A phenylalanine sits among leucine, valine and isoleucine side chains on the strands of large ribosomal subunit protein bL21 from Bacillota, the target of this nanobody. The structures and binding effects described here are model predictions, and experiments might show otherwise.

Target sequence: MYAIIETGGKQYKVQEGDVLKVEKLKADVDSVVKIDKVLAISSDDGFVVGKPYVDGAYVEAKVLEHAKDKKIIVFTYKSKTGYHRKLGHRQWYTKIQITKIAK

Starting nanobody: EVQLLESGGGEVQPGGSLRLSCAASGFTVSDSFMSWYRQAPGKQREWVSVITPDGITLYAESVKGRFTISRDNAKNTLYLQMSSLRAEDTAVYYCAKYDIDGPRQETRDPDYWGQGTLVTVKP

Computed backbone of the complex, before any changes:
């Protein structure tokens, strides 16, 4: 069973057991969150698409951590370390594990 | 007026490949959920694959790893690349569109269908 969910303005393909990074959630580490913006579900019973969301469907996910992305330096020179500074941004994310997909 | 026109069907040997095309007009392919369905002789029509506006793809378990859905936004065209074809893949293949901008409804069926293109995998 796969679902397409929406959280933080982005879409994700998920199945139970998946570990993925999503836009930061306002939930404590080790808590379980419910994501009810489910756009589509693929299962043994077929395929359904919401208009815009599948009624009664949700995903439960355990919050594993909140962190910033690693920044990979775009330009690395053996002799010129100052030229590779990228302004901005380590973006916050929340790592979650999908524990349940319900429809 | 939404129109969907499938092409690329034909006869192929087991293990062979085909690419199906679906030329769309009356809407922008990348703004919609787009699907392929198929109907084998004597069977109900079944879902094969979907691509979302964000480019996320899902596949029926029977075709996963063998079929690839894609689109060309400049040509407003949906594709299904089929490989490692088997006799059980013999069917009429349909392009389908879900209308996410229309009146809110609980239906899960596609809102628009093409006329289909026949794929025959010979023994």
């Amino acid at each position: 069973m796969y679902a397409i969910i929406e959280t933080g303005g982005k879409q994700y393909k998920v199945q139970e057991g998946d570990v993925l990074k999503v836009e930061k959630l306002k939930a404590d580490v080790d808590s379980v969150v419910k994501i009810d913006k489910v756009l589509a579900i693929s299962s043994d019973d077929g395929f359904v698409v919401g208009k815009p969301y599948v009624d009664g469907a949700y995903v439960e996910a355990k919050v594993l951590e909140h962190a910033k992305d690693k920044k990979i330096i775009v330009f690395t020179y053996k002799s010129k370390t100052g030229y590779h500074r990228k302004l901005g941004h380590r973006q916050w994310y929340t790592k979650i594990q999908i524990t349940k997909i319900a429809k | 007026e939404v129109q969907l026109l499938e092409s690329g069907g034909g006869e192929v040997q087991p293990g062979g490949s085909l690419r199906l095309s679906c030329a769309a007009s009356g809407f922008t392919v990348s703004d919609s959920f787009m699907s392929w369905y198929r109907q084998a002789p004597g069977k109900q029509r079944e879902w094969v694959s979907v691509i979302t506006p964000d480019g996320i793809t899902l596949y029926a378990e029977s075709v996963k790893g063998r079929f690839t859905i894609s689109r060309d936004n400049a040509k407003n065209t949906l594709y299904l690349q089929m490989s490692s074809l088997r006799a059980e893949d013999t069917a009429v293949y349909y392009c389908a569109k879900y209308d996410i901008d229309g009146p809110r409804q609980e239906t899960r069926d596609p809102d628009y269908w093409g006329q289909g293109t026949l794929v025959t995998v010979k023994p």

Numbering runs sequentially along each chain, without an antibody scheme. That phenylalanine, target Phe47, initially meets binder Trp47, Val50 and Tyr98. The binder's CDR2 loop covers target Ile4, Gln11 and Lys13, while CDR3 reaches target Lys51.

## Trial 1: position 105

Replacing binder glutamine 105 with glycine is predicted to strengthen binding. The glutamine only grazes target Lys51, whereas glycine forms a backbone-to-backbone hydrogen bond with it, perhaps because the loop bends more freely. Neighbouring binder Glu106 gains packing on target Val48, a hydrogen bond to the Asp55 backbone and a salt bridge with Lys103. The replacement is kept.

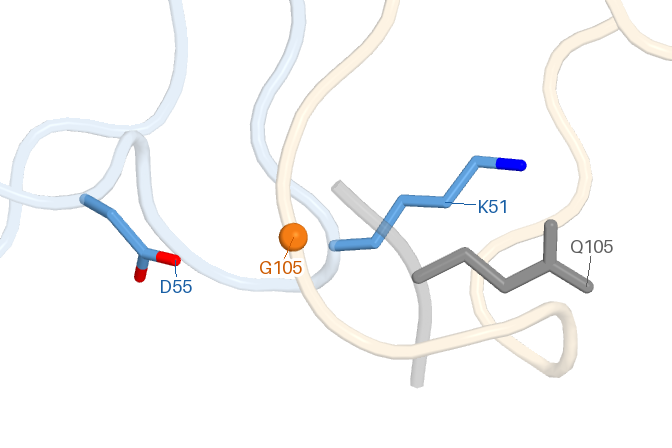
Glutamine 105 (gray) to glycine (orange) is shown near target Lys51 and Asp55 (blue), with the old binder laid onto the new pose. In every panel, a dashed line is a polar contact in that particular model; only those that persist from model to model count as bonds in the text.

## Trial 2: positions 56 and 58

Isoleucine 56 to valine and leucine 58 to methionine together strengthen predicted binding. Valine keeps the same partners, while the longer methionine adds target Ala3, Ser42 and Phe47 to Tyr2, Ile4 and Lys13. Binder Thr57 loses its backbone hydrogen bond to target Lys13. Both replacements carry forward, though this trial cannot separate their effects.

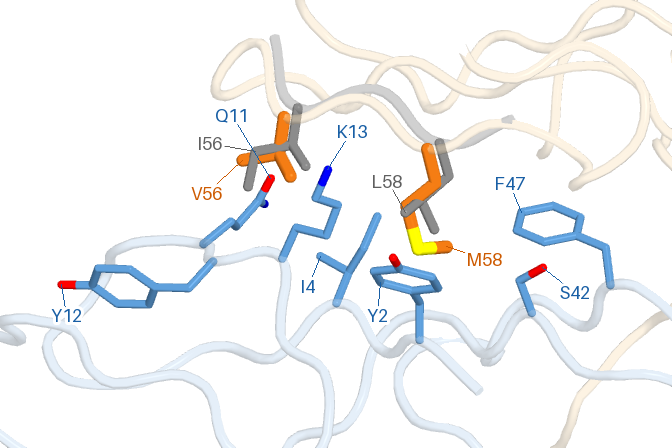
Isoleucine 56 to valine and leucine 58 to methionine appear with target Tyr2, Ile4, Lys13 and Phe47.

## Trial 3: position 98

Tyrosine 98 to aspartate is predicted to weaken binding greatly. The ring rests against target Phe47 and Val49, a greasy surface that probably suits a short, charged side chain poorly. The variant cannot be placed reliably, so its contacts are unknown. Tyrosine stays.

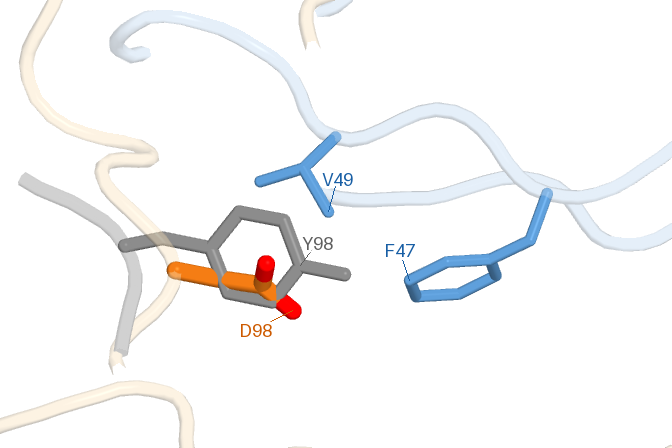
Tyrosine 98 to aspartate is overlaid on the earlier pose beside target Phe47 and Val49.

## Trial 4: positions 54 and 105

With aspartate 54 to lysine and glycine 105 to proline, predicted binding weakens. Lysine still touches target Gln11 but lacks aspartate's hydrogen bonds to it. Proline, which has no backbone amide hydrogen, loses the bond to target Lys51, and binder Thr107 loses its backbone pairing with target Val49. Either replacement could be responsible, and neither is kept.

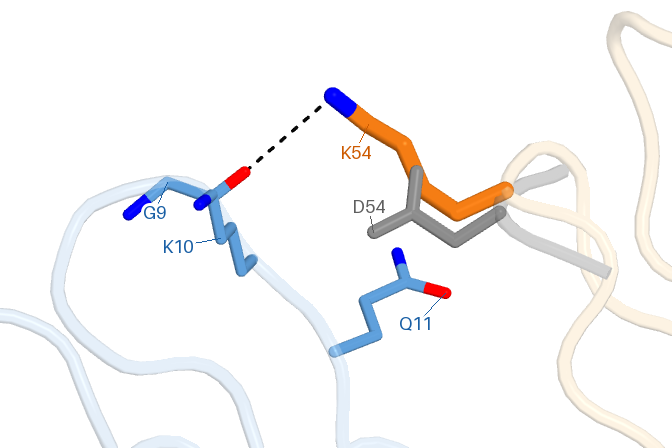
Aspartate 54 to lysine is shown beside target Gly9, Lys10 and Gln11.

## Trial 5: positions 33 and 54

Phenylalanine 33 to tyrosine, paired with aspartate 54 to leucine, is expected to weaken binding. The ring's contact shifts from target Leu39 to Val49, and leucine meets target Gln11 without hydrogen bonding. The salt bridge from binder Asp111 to target Lys51 also disappears. The cause cannot be assigned to either replacement, and both are dropped.

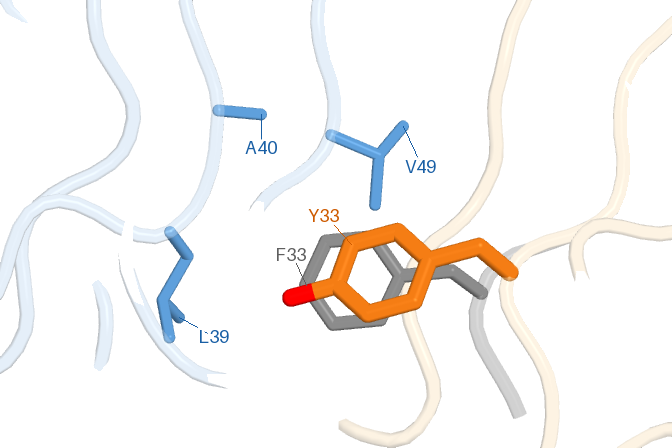
Phenylalanine 33 to tyrosine appears with target Leu39, Ala40 and Val49.

## Trial 6: positions 54 and 100

Aspartate 54 to methionine, paired with isoleucine 100 to valine, is predicted to strengthen binding. Methionine gives up the hydrogen bonds to target Gln11 but lies against both Lys10 and Gln11, whose carbon stems may suit a flexible nonpolar chain. Valine, like isoleucine, only skims the target around Gly50 to Pro52. Both are kept, their separate contributions unresolved.

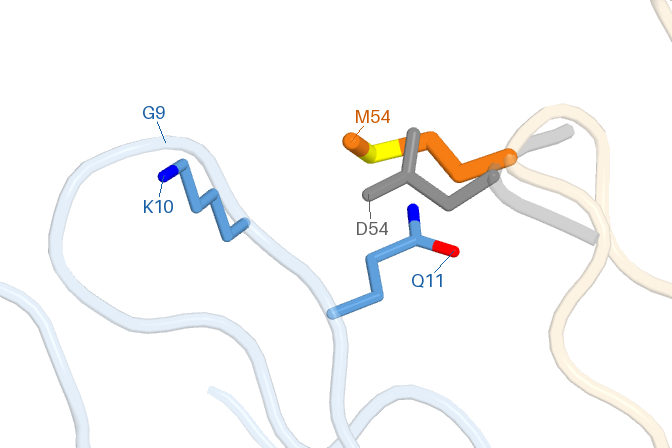
Aspartate 54 to methionine is shown beside target Gly9, Lys10 and Gln11.

## Trial 7: positions 33 and 100

Phenylalanine 33 to asparagine and valine 100 to aspartate sharply weaken predicted binding. Asparagine loses the ring's packing on target Leu39, aspartate finds no lasting partner, and binder Tyr98 leaves target Phe47. Adding polarity beside this nonpolar surface is a plausible cause, although neither replacement is tested alone. The pair is discarded.

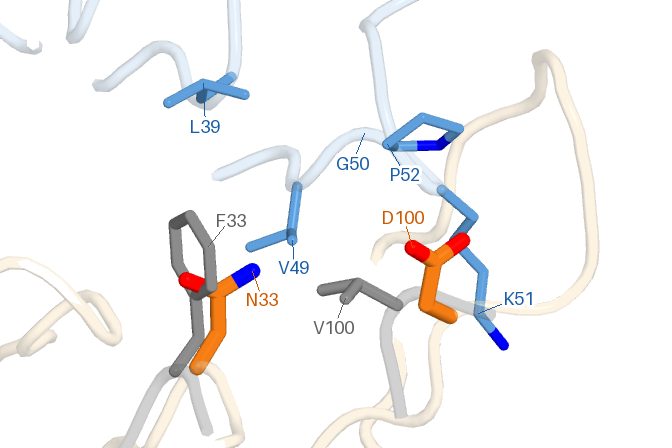
Phenylalanine 33 to asparagine and valine 100 to aspartate appear with target Leu39 and Val49 through Pro52.

## Trial 8: position 50

Valine 50 to methionine is predicted to weaken binding greatly. Both side chains contact target Phe47, and binder Thr57 even regains its bond to target Lys13, so the contacts do not explain the result. The longer chain may fit poorly in this space. Valine remains.

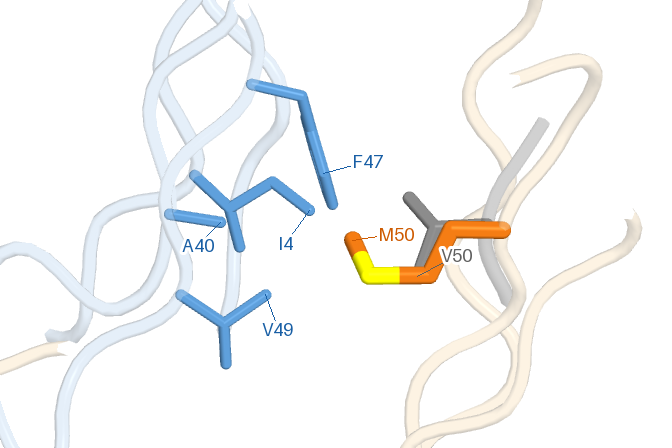
Valine 50 to methionine is shown among target Ile4, Ala40, Phe47 and Val49.

## Trial 9: position 100

Changing valine 100 to tyrosine leaves predicted binding about the same. The ring settles against target Pro52, which valine only brushes, but this contact appears to add little. The best design so far keeps valine.

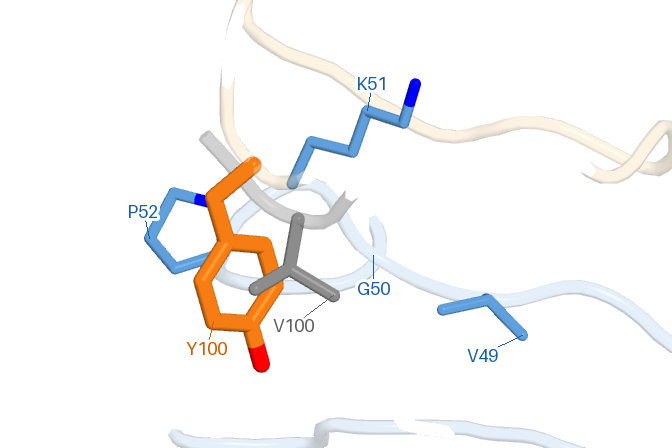
Valine 100 to tyrosine appears beside target Val49 through Pro52.

## Trial 10: position 52

On changing threonine 52 to aspartate, modelled binding becomes much weaker. Packing on target Ile4 persists, but the hydrogen bond to target Gln11 is lost. A carboxylate cannot donate a hydrogen bond as a hydroxyl can, and its charge is probably costly beside isoleucine. Threonine is retained.

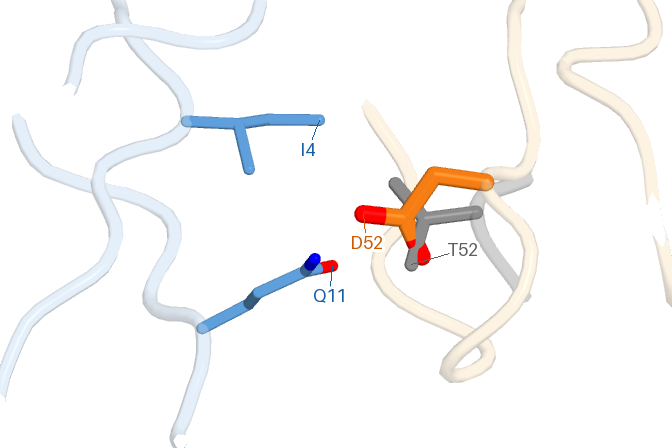
Threonine 52 to aspartate is shown with target Ile4 and Gln11.

## Trial 11: position 111

Aspartate 111 to tyrosine is predicted to weaken binding. Aspartate forms a salt bridge with target Lys51, whereas tyrosine makes no consistent target contact, suggesting that the charge pair matters. Aspartate stays.

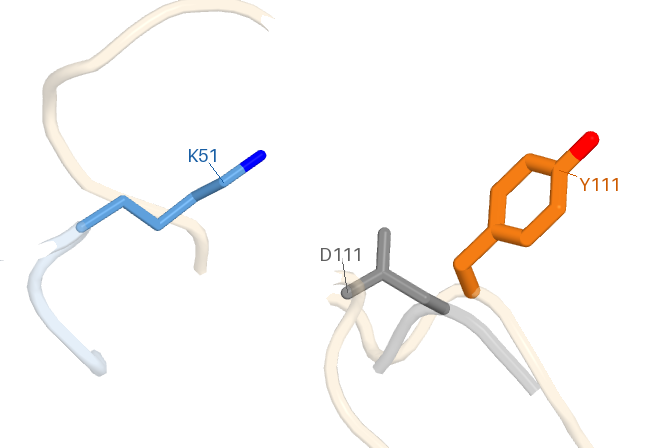
Aspartate 111 to tyrosine appears near target Lys51.

## Trial 12: positions 50 and 57

Together, valine 50 to tyrosine and threonine 57 to tryptophan greatly weaken predicted binding. Tyrosine reaches beyond target Phe47 to Ile4, Ala40 and Val49, and tryptophan leans on target Lys13. However, binder Tyr98 loses target Phe47, binder Glu106 loses its salt bridge, and binder Arg108 loses its bond to the target Asp45 backbone. The added bulk may displace CDR3. Neither replacement is kept.

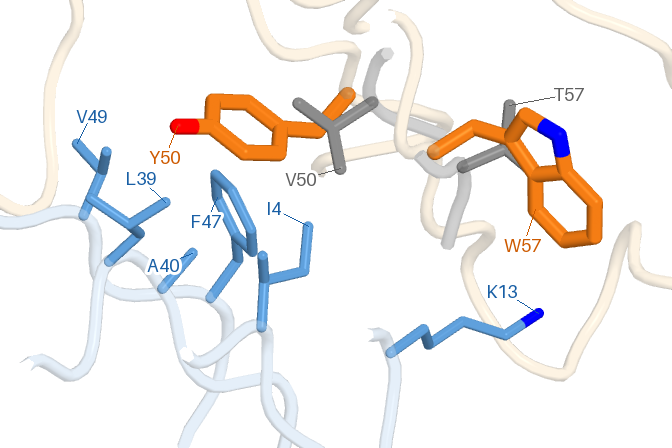
Valine 50 to tyrosine and threonine 57 to tryptophan appear with target Ile4, Lys13, Ala40, Phe47 and Val49.

## Trial 13: positions 53 and 104

Proline 53 to asparagine and arginine 104 to glycine are predicted to strengthen binding. Asparagine hydrogen bonds to target Gln11, where proline has no stable partner. Glycine trades arginine's glancing contacts for backbone pairing with target Lys51, and the binder Gly105 backbone gains a bond to target Asp55. Either loop could supply the benefit, and both replacements carry forward.

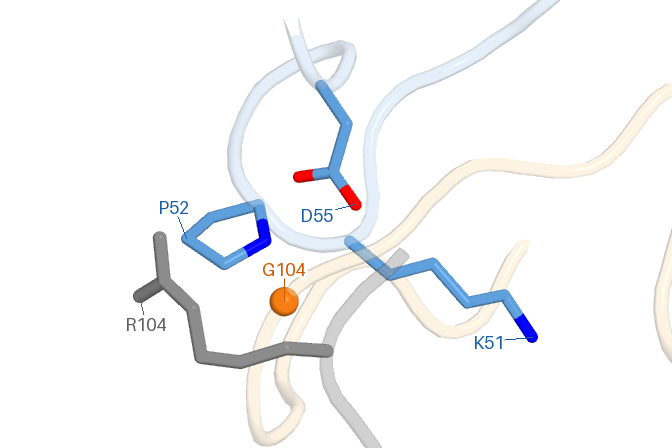
Arginine 104 to glycine is shown beside target Lys51, Pro52 and Asp55.

## Trial 14: positions 101 and 108

Aspartate 101 to glutamate with arginine 108 to lysine makes little difference to predicted binding. Either acid merely grazes target Lys51. Lysine keeps the packing on target Val48 but loses the bond to the Asp45 backbone, while binder Glu106 releases target Val48 and Asp55. These lost contacts may be dispensable. The best design so far stands.

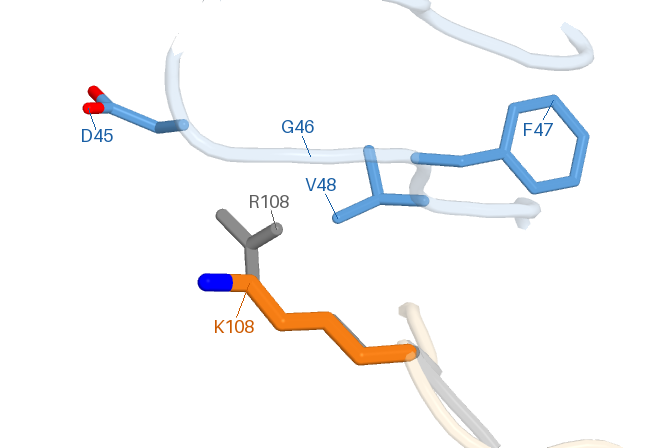
Arginine 108 to lysine appears with target Asp45 through Val48.

## Trial 15: position 106

After glutamate 106 is changed to tyrosine, predicted binding is essentially level. Tyrosine preserves packing on target Val48 and Val54 but loses the Asp55 hydrogen bond and Lys103 salt bridge. Those polar links may contribute little, or the ring may compensate. Glutamate remains.

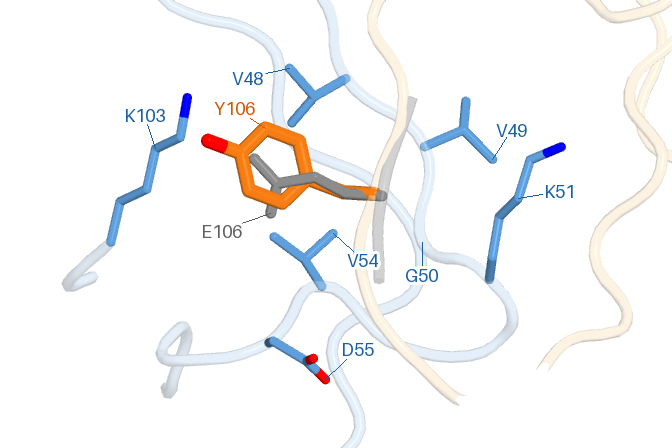
Glutamate 106 to tyrosine is shown with target Val48, Val54, Asp55 and Lys103.

## Trial 16: position 58

Returning methionine 58 to leucine leaves modelled binding about unchanged. Leucine holds target Tyr2, Ile4 and Lys13 without reaching Ala3, Ser42 or Phe47. Methionine's extra reach therefore seems unimportant here, cautioning against crediting it for the gain in trial 2. Methionine stays.

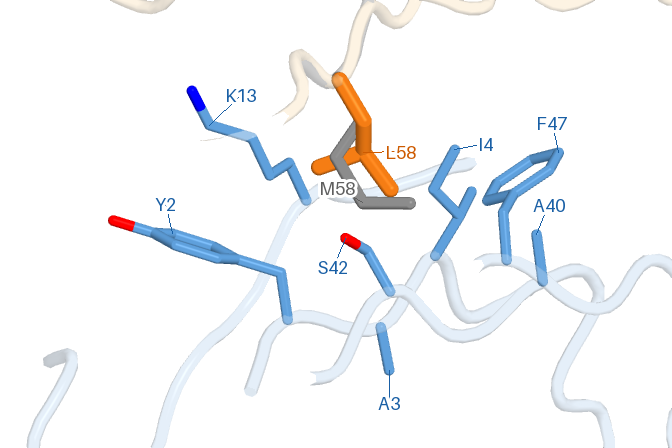
Methionine 58 to leucine appears among target Tyr2, Ile4, Lys13, Ser42 and Phe47.

## Trial 17: positions 52 and 99

Threonine 52 to asparagine and aspartate 99 to glycine are predicted to weaken binding greatly. Asparagine keeps a hydrogen bond to target Gln11 but loses the packing on Ile4, and binder Asn53 loses its own bond to that glutamine. Glycine lacks aspartate's backbone bond to target Lys51. Either set of losses may matter, and both replacements are dropped.

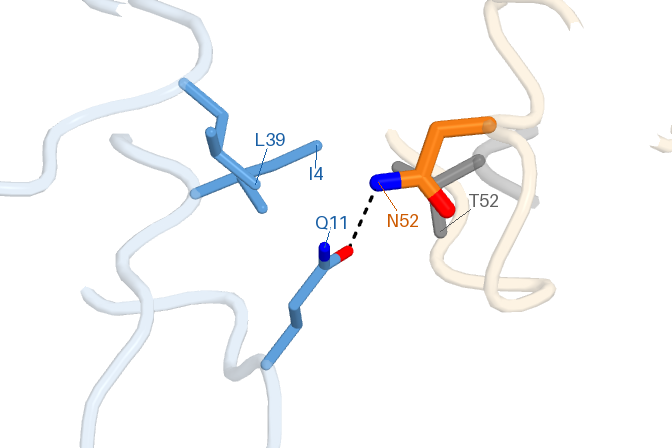
Threonine 52 to asparagine is shown with target Ile4, Gln11 and Leu39.

## The resulting design

The best design overall comes from trial 13 and is predicted to bind far more strongly than the starting nanobody, with a confidently modelled interface. Its new residues are Asn53, Met54, Val56, Met58, Val100, Gly104 and Gly105.

Final sequence: EVQLLESGGGEVQPGGSLRLSCAASGFTVSDSFMSWYRQAPGKQREWVSVITNMGVTMYAESVKGRFTISRDNAKNTLYLQMSSLRAEDTAVYYCAKYDVDGPGGETRDPDYWGQGTLVTVKP

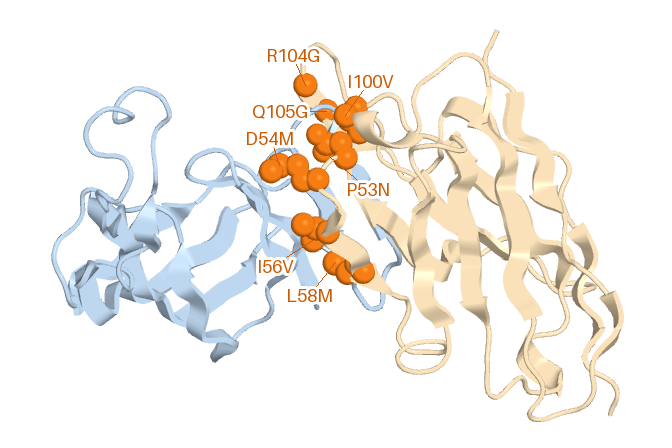
The final complex shows the target in pale blue and the binder in pale orange, with side chains that differ from the start as orange spheres.

The predictions favor nonpolar cover over target Leu39, Phe47 and Val49, supplied by binder aromatics Phe33, Trp47 and Tyr98 and a compact Val50, although Trp47 is never varied. Near target Ile4 and Gln11, they favor binder Thr52, which both packs and hydrogen bonds, accompanied by polar Asn53 and nonpolar side chains at 54, 56 and 58. At target Lys51, they favor backbone pairing through binder glycines 104 and 105 and an acid at 111. Binder positions 100, 101, 106 and 108 tolerate some variation. The predictions argue against bulk at binder position 50, negative charge at 52 or 98, and loss of the salt bridge at 111. Less certainly, since these come in pairs, they also disfavor proline at 105 and more polar replacements for Phe33.